The target is the cell wall assembly regulator SMI1 from Actinomycetes.

Target sequence: MALDDIHIVPGFYLLSIQDAIANCRAFATDSRWTPGWLPLFANGGGDFYVLDLSSPSGSPVRHFRIEEPEHPIEFGSLRALLTTLAEAFERGVFFVDPNGYLEMDDVVFGELATELNPDVGWWRD

Starting nanobody, the binder, numbered sequentially along its chain: QVQLQESGGGLVQAGGSLRLSCAASGSISSDASMTWYRQAPGKQREWVATMSYKGRTKYASSVEGRFTLSRDNAKNTVYLQMNSLKPEDTAVYYCNLYQSQTMYWGQGTQVTVSS

All structures and binding effects described here are model predictions, not experimental measurements.

## Positions 35 and 98

What happens when the starting nanobody takes T35S/Y98L? Computed binding goes down sharply, and the model cannot place the candidate reliably. The binder's Thr35 has no lasting target contact, but its Tyr98, in CDR3, hydrogen-bonds to the target's Asn23 and rests against Phe27, Gly45, Gly46 and Ile66. Leucine lacks both ring and hydroxyl, a plausible cause, though the mutations are not separated.

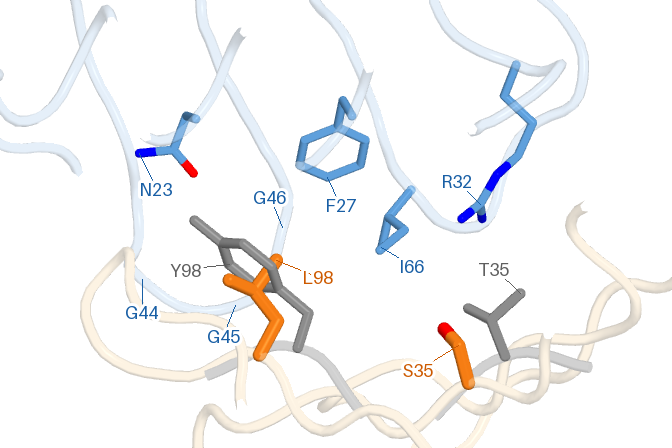
T35S/Y98L near the target's Asn23, Phe27 and Ile66, with old side chains gray, new ones orange and target residues blue. Each close-up shows one of several predicted models, with close polar atoms joined by dashes; the text follows the consensus of the predictions, so the two can differ.

## Positions 29 and 101

How does S29G/Q101M fare? Predicted binding is stronger, and this candidate becomes the incumbent, carrying both mutations forward. Binder position 29 makes no steady contact before or after. In CDR3, methionine gives up glutamine's hydrogen bond to the target's Asn23, keeps touching Asp19 and reaches Leu15. The binder's Trp47 also gains a backbone hydrogen bond to target Ser31. Nonpolar contact with the leucine may help, but neither mutation is tested alone.

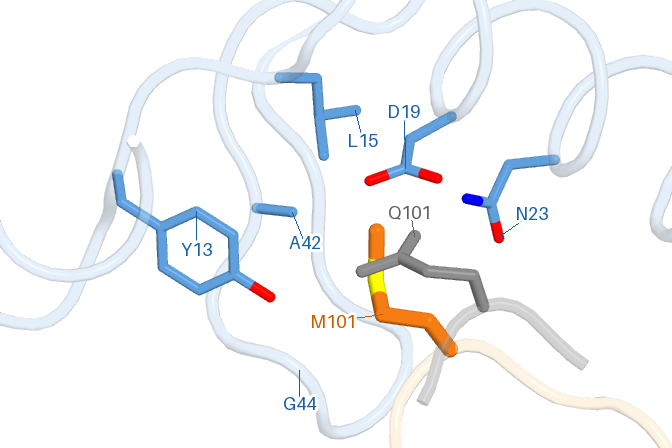
Q101M beside the target's Leu15, Asp19 and Asn23.

## Glutamate at 53

What does Y53E do in CDR2? It is predicted to diminish binding. The incumbent's Tyr53 hydrogen-bonds to the target's Asn43 and Asp47, lying against both and against Gly45. Glutamate loses these contacts and puts a negative charge near Asp47, which probably repels it. The binder's Trp47 also loses its bond to target Ser31, and its Arg56 leaves target Glu67.

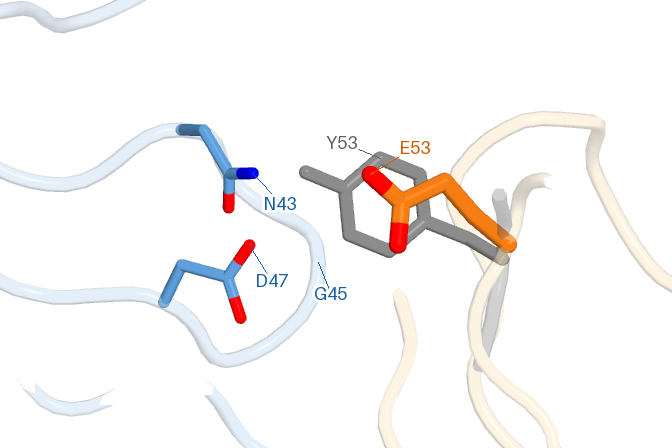
Y53E with the target's Asn43, Gly45 and Asp47.

## Glutamine at 31

Does D31Q, in CDR1, make a difference? Computed binding goes down. The binder's Asp31 only grazes the target's Gly44 and Gly45, and the longer, neutral glutamine brushes those two and Asn43. Such faint contacts do not explain the drop.

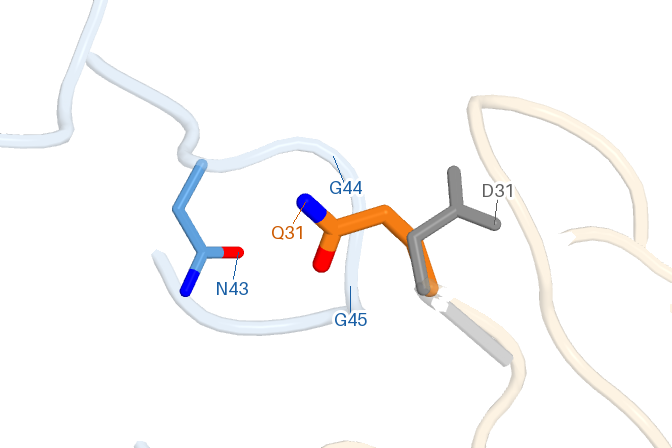
D31Q near the target's Asn43, Gly44 and Gly45.

## Asparagine at 31

And what of D31N? Predicted binding is far weaker, with no dependable bound arrangement. Asparagine is nearly aspartate's shape but uncharged. Since both amides fall short, the charge on the binder's Asp31 may matter, although its light touch on the target does not show how.

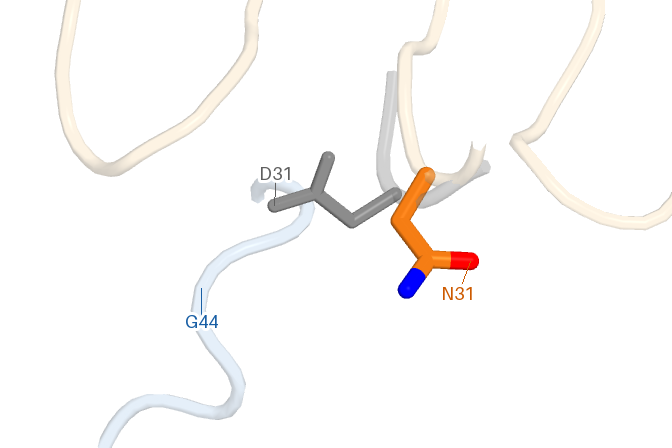
D31N laid onto the incumbent's pose, near the target's Gly44.

## Arginine at 33

How does the complex respond to S33R in CDR1? Computed binding falls steeply, and no trustworthy pose emerges. The binder's Ser33 hydrogen-bonds to the backbone of target Gly45 and sits against Ile66. A serine that close to the main chain probably occupies too little space for a long arginine to replace it, even with acidic target residues nearby.

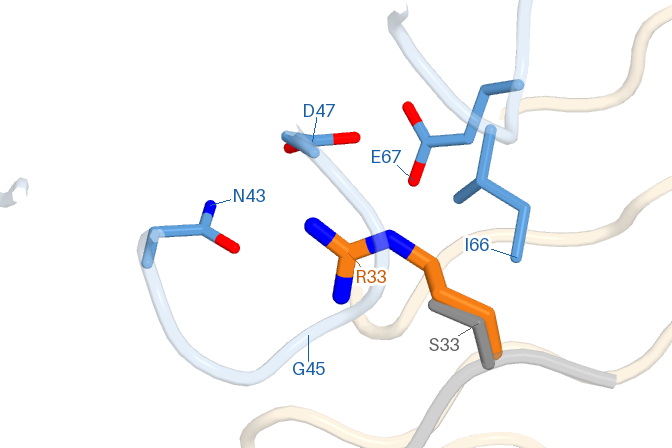
S33R among the target's Gly45, Asp47, Ile66 and Glu67.

## Phenylalanine at 33

What about S33F? This mutation is predicted to diminish binding greatly, leaving the nanobody's placement uncertain. An aromatic ring could in principle pack against the target's Ile66, but it is bulky and cannot make serine's hydrogen bond to Gly45. Either shortcoming could be responsible.

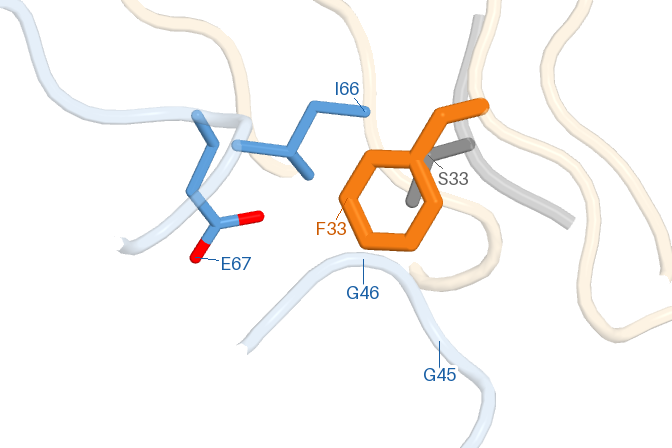
S33F beside the target's Gly45, Gly46 and Ile66.

## Positions 33 and 50

What follows from S33Q/T50Y? Predicted binding is much weaker, and the model settles on no convincing complex. The incumbent's Thr50, in CDR2, hydrogen-bonds to the backbone of target Ile66 and packs against Ile66 and Glu67. Two small residues flanking the same isoleucine both grow here, so crowding is likely, though their shares are unknown.

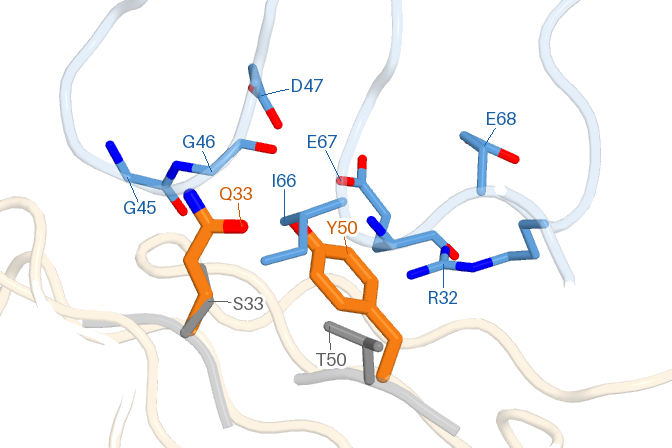
S33Q/T50Y laid onto the incumbent's pose, around the target's Gly45, Ile66 and Glu67.

## Positions 33 and 53

Where does S33V/Y53N leave the nanobody? Computed binding goes down a long way. Valine still touches the target's Ile66 but has no hydroxyl for the Gly45 backbone. The short asparagine just skims Gly45, without tyrosine's bonds to target Asn43 and Asp47, and the binder's Trp47 loses its bond to target Ser31. Both mutations remove hydrogen bonds, so either may contribute.

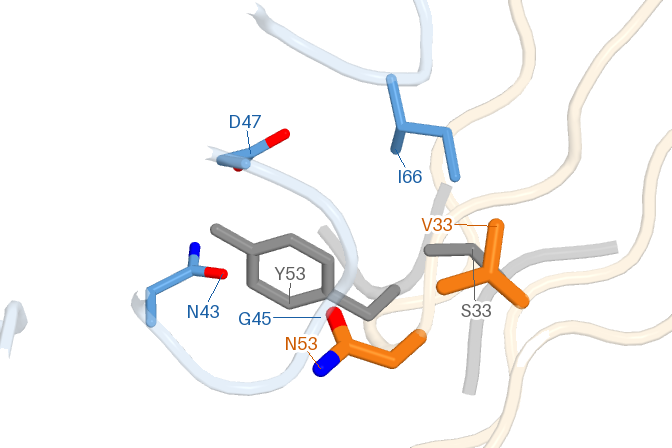
S33V/Y53N with the target's Asn43, Gly45, Asp47 and Ile66.

## Tryptophan at 101

What is the effect of M101W in CDR3? Predicted binding is weaker. Tryptophan keeps methionine's contacts with the target's Leu15 and Asp19, adds Asn23, Ala42 and Gly44, and hydrogen-bonds to Asp19. The contacts do not account for the loss, which shows that touching more of the target need not improve a design.

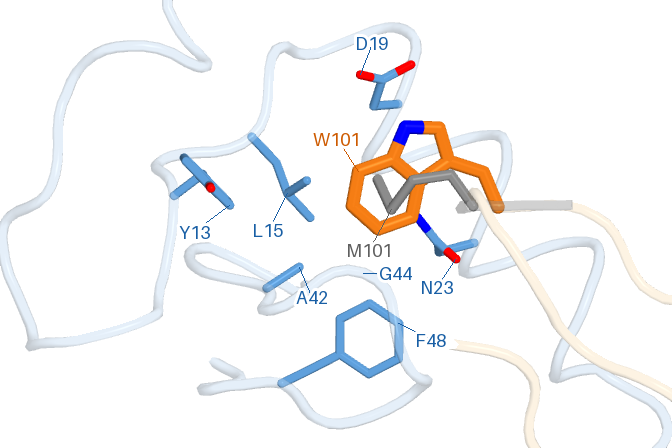
M101W among the target's Leu15, Asp19, Asn23, Ala42 and Gly44.

## Tyrosine at 50

How does T50Y behave on its own? Computed binding drops heavily, again without a credible pose, so this mutation needs no help from S33Q to do harm. The large ring probably cannot fit where the binder's threonine nestles against target Ile66 and Glu67, nor put its hydroxyl in the same spot.

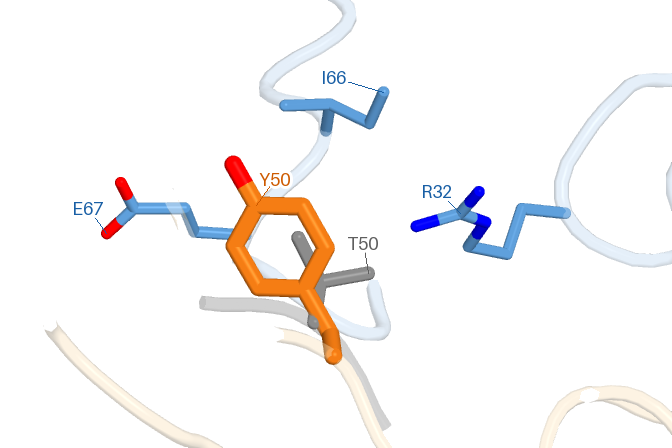
T50Y near the target's Arg32, Ile66 and Glu67.

## Leucine at 53

What happens with Y53L? It is predicted to diminish binding severely. Leucine hardly reaches the target's Asn43 and Gly45 and cannot form tyrosine's hydrogen bonds. Contacts of binder Arg56 with target Glu67 and binder Tyr98 with target Ile66 also disappear. Tyrosine's reach and polar tip both seem useful, though the contacts leave unclear why leucine does worse than glutamate.

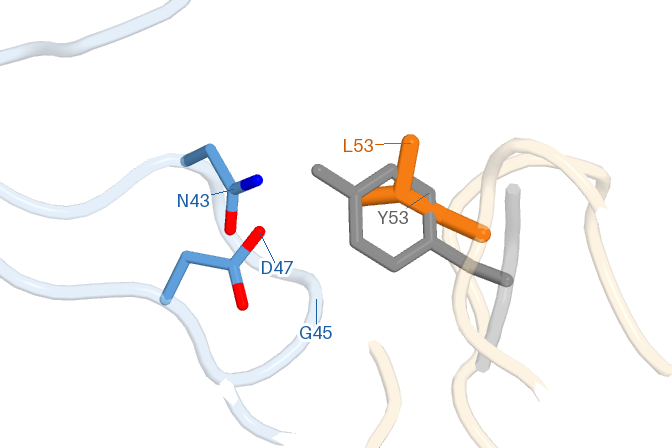
Y53L beside the target's Asn43, Gly45 and Asp47.

## Positions 50 and 52

How does T50V/S52A, which removes two CDR2 hydroxyls, compare with the incumbent? Computed binding goes down. Valine preserves the packing on target Ile66 and Glu67 but loses the backbone hydrogen bond, while alanine touches Glu67 as serine does.

Other contacts shift too. The binder's Tyr37 trades packing on target Asp30 for a hydrogen bond to target Arg32, its Arg56 forms a salt bridge with target Asp47, and its Met101 meets target Asn23. Its Trp47 and Tyr53 lose their bonds to target Ser31 and Asn43, respectively. Threonine's missing hydroxyl is a reasonable suspect, but is not isolated.

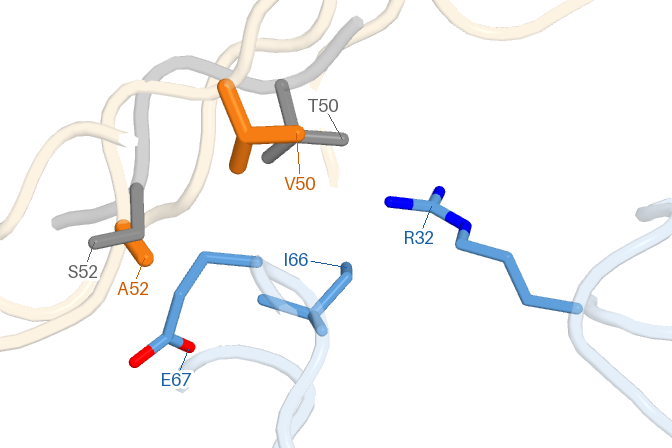
T50V/S52A with the target's Arg32, Ile66 and Glu67.

## Glutamate at 100

What does S100E bring to CDR3? Predicted binding is weaker. The binder's Ser100 shares a backbone-to-backbone hydrogen bond with target Gly44, whereas glutamate makes only glancing contact. Binder Arg56 also loses touch with target Glu67. The bond needs no side chain, so the larger, charged residue may act by displacing the loop.

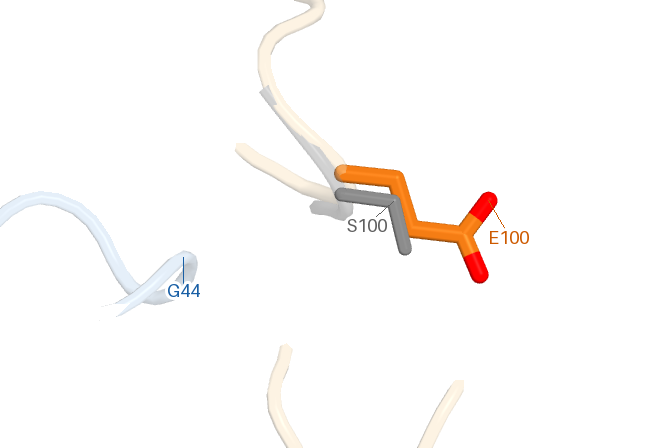
S100E next to the target's Gly44.

## Positions 53 and 98

What comes of Y53A/Y98D? Computed binding plunges, and the model finds no reliable fit. Alanine cannot span the distance to the target's Asn43 and Asp47, while aspartate puts a charge where a ring met target Phe27 and Ile66. Both losses are plausible causes, and this candidate cannot distinguish them.

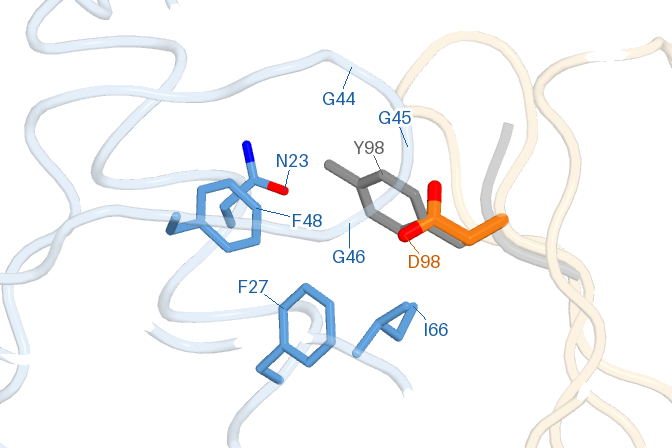
Y98D laid onto the incumbent's pose, near the target's Asn23, Phe27 and Ile66.

## Glycine at 58

How does K58G, in CDR2, turn out? It is predicted to boost binding, and the candidate becomes the incumbent. The binder's Lys58 lies against target Glu67 and Glu68, forming a salt bridge with the latter, while glycine scarcely touches Glu67. Binder Asp31 now packs on target Gly44, and binder Tyr98 loses contact with target Ile66. These changes do not clearly explain the gain. Exposed salt bridges often contribute little, and glycine may let the nanobody settle differently.

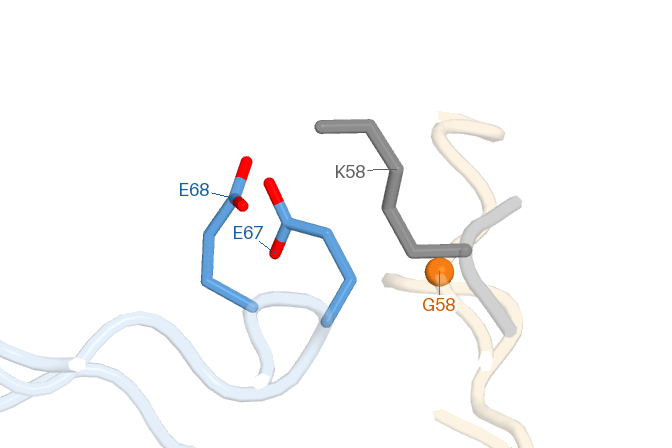
K58G beside the target's Glu67 and Glu68.

## What the predictions favor

The best design carries S29G/K58G/Q101M. Its predicted binding is stronger than the starting nanobody's, with moderate confidence in the modelled interface.

Final sequence: QVQLQESGGGLVQAGGSLRLSCAASGSIGSDASMTWYRQAPGKQREWVATMSYKGRTGYASSVEGRFTLSRDNAKNTVYLQMNSLKPEDTAVYYCNLYQSMTMYWGQGTQVTVSS

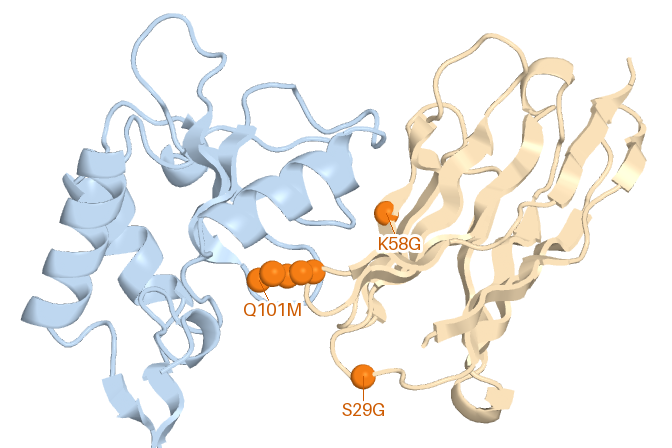
The whole final complex, with the target pale blue, the binder pale orange and the positions mutated by S29G/K58G/Q101M as orange spheres.

The predictions favor small hydroxyl-bearing residues at binder positions 33 and 50, where serine and threonine bond to the backbone of target Gly45 and Ile66. They favor tyrosine at 53, against target Asn43 and Gly45, and probably at 98, against Asn23 and Phe27, although 98 changes only in paired mutations. Methionine at 101 suits the patch around target Tyr13, Leu15 and Asp19 better than tryptophan does. Aspartate at 31 and serine at 100 are worth keeping, and glycine is preferred to lysine at 58.

The binder's framework Tyr37 and Trp47 meet the target's Asp30 and Arg32, respectively, and binder Met103 meets target Ala26 and Phe27, but these positions are untested. The predictions argue against bulk at binder positions 33 and 50, against negative charge facing target Asp47, and against giving up the hydrogen bonds to the target's backbone.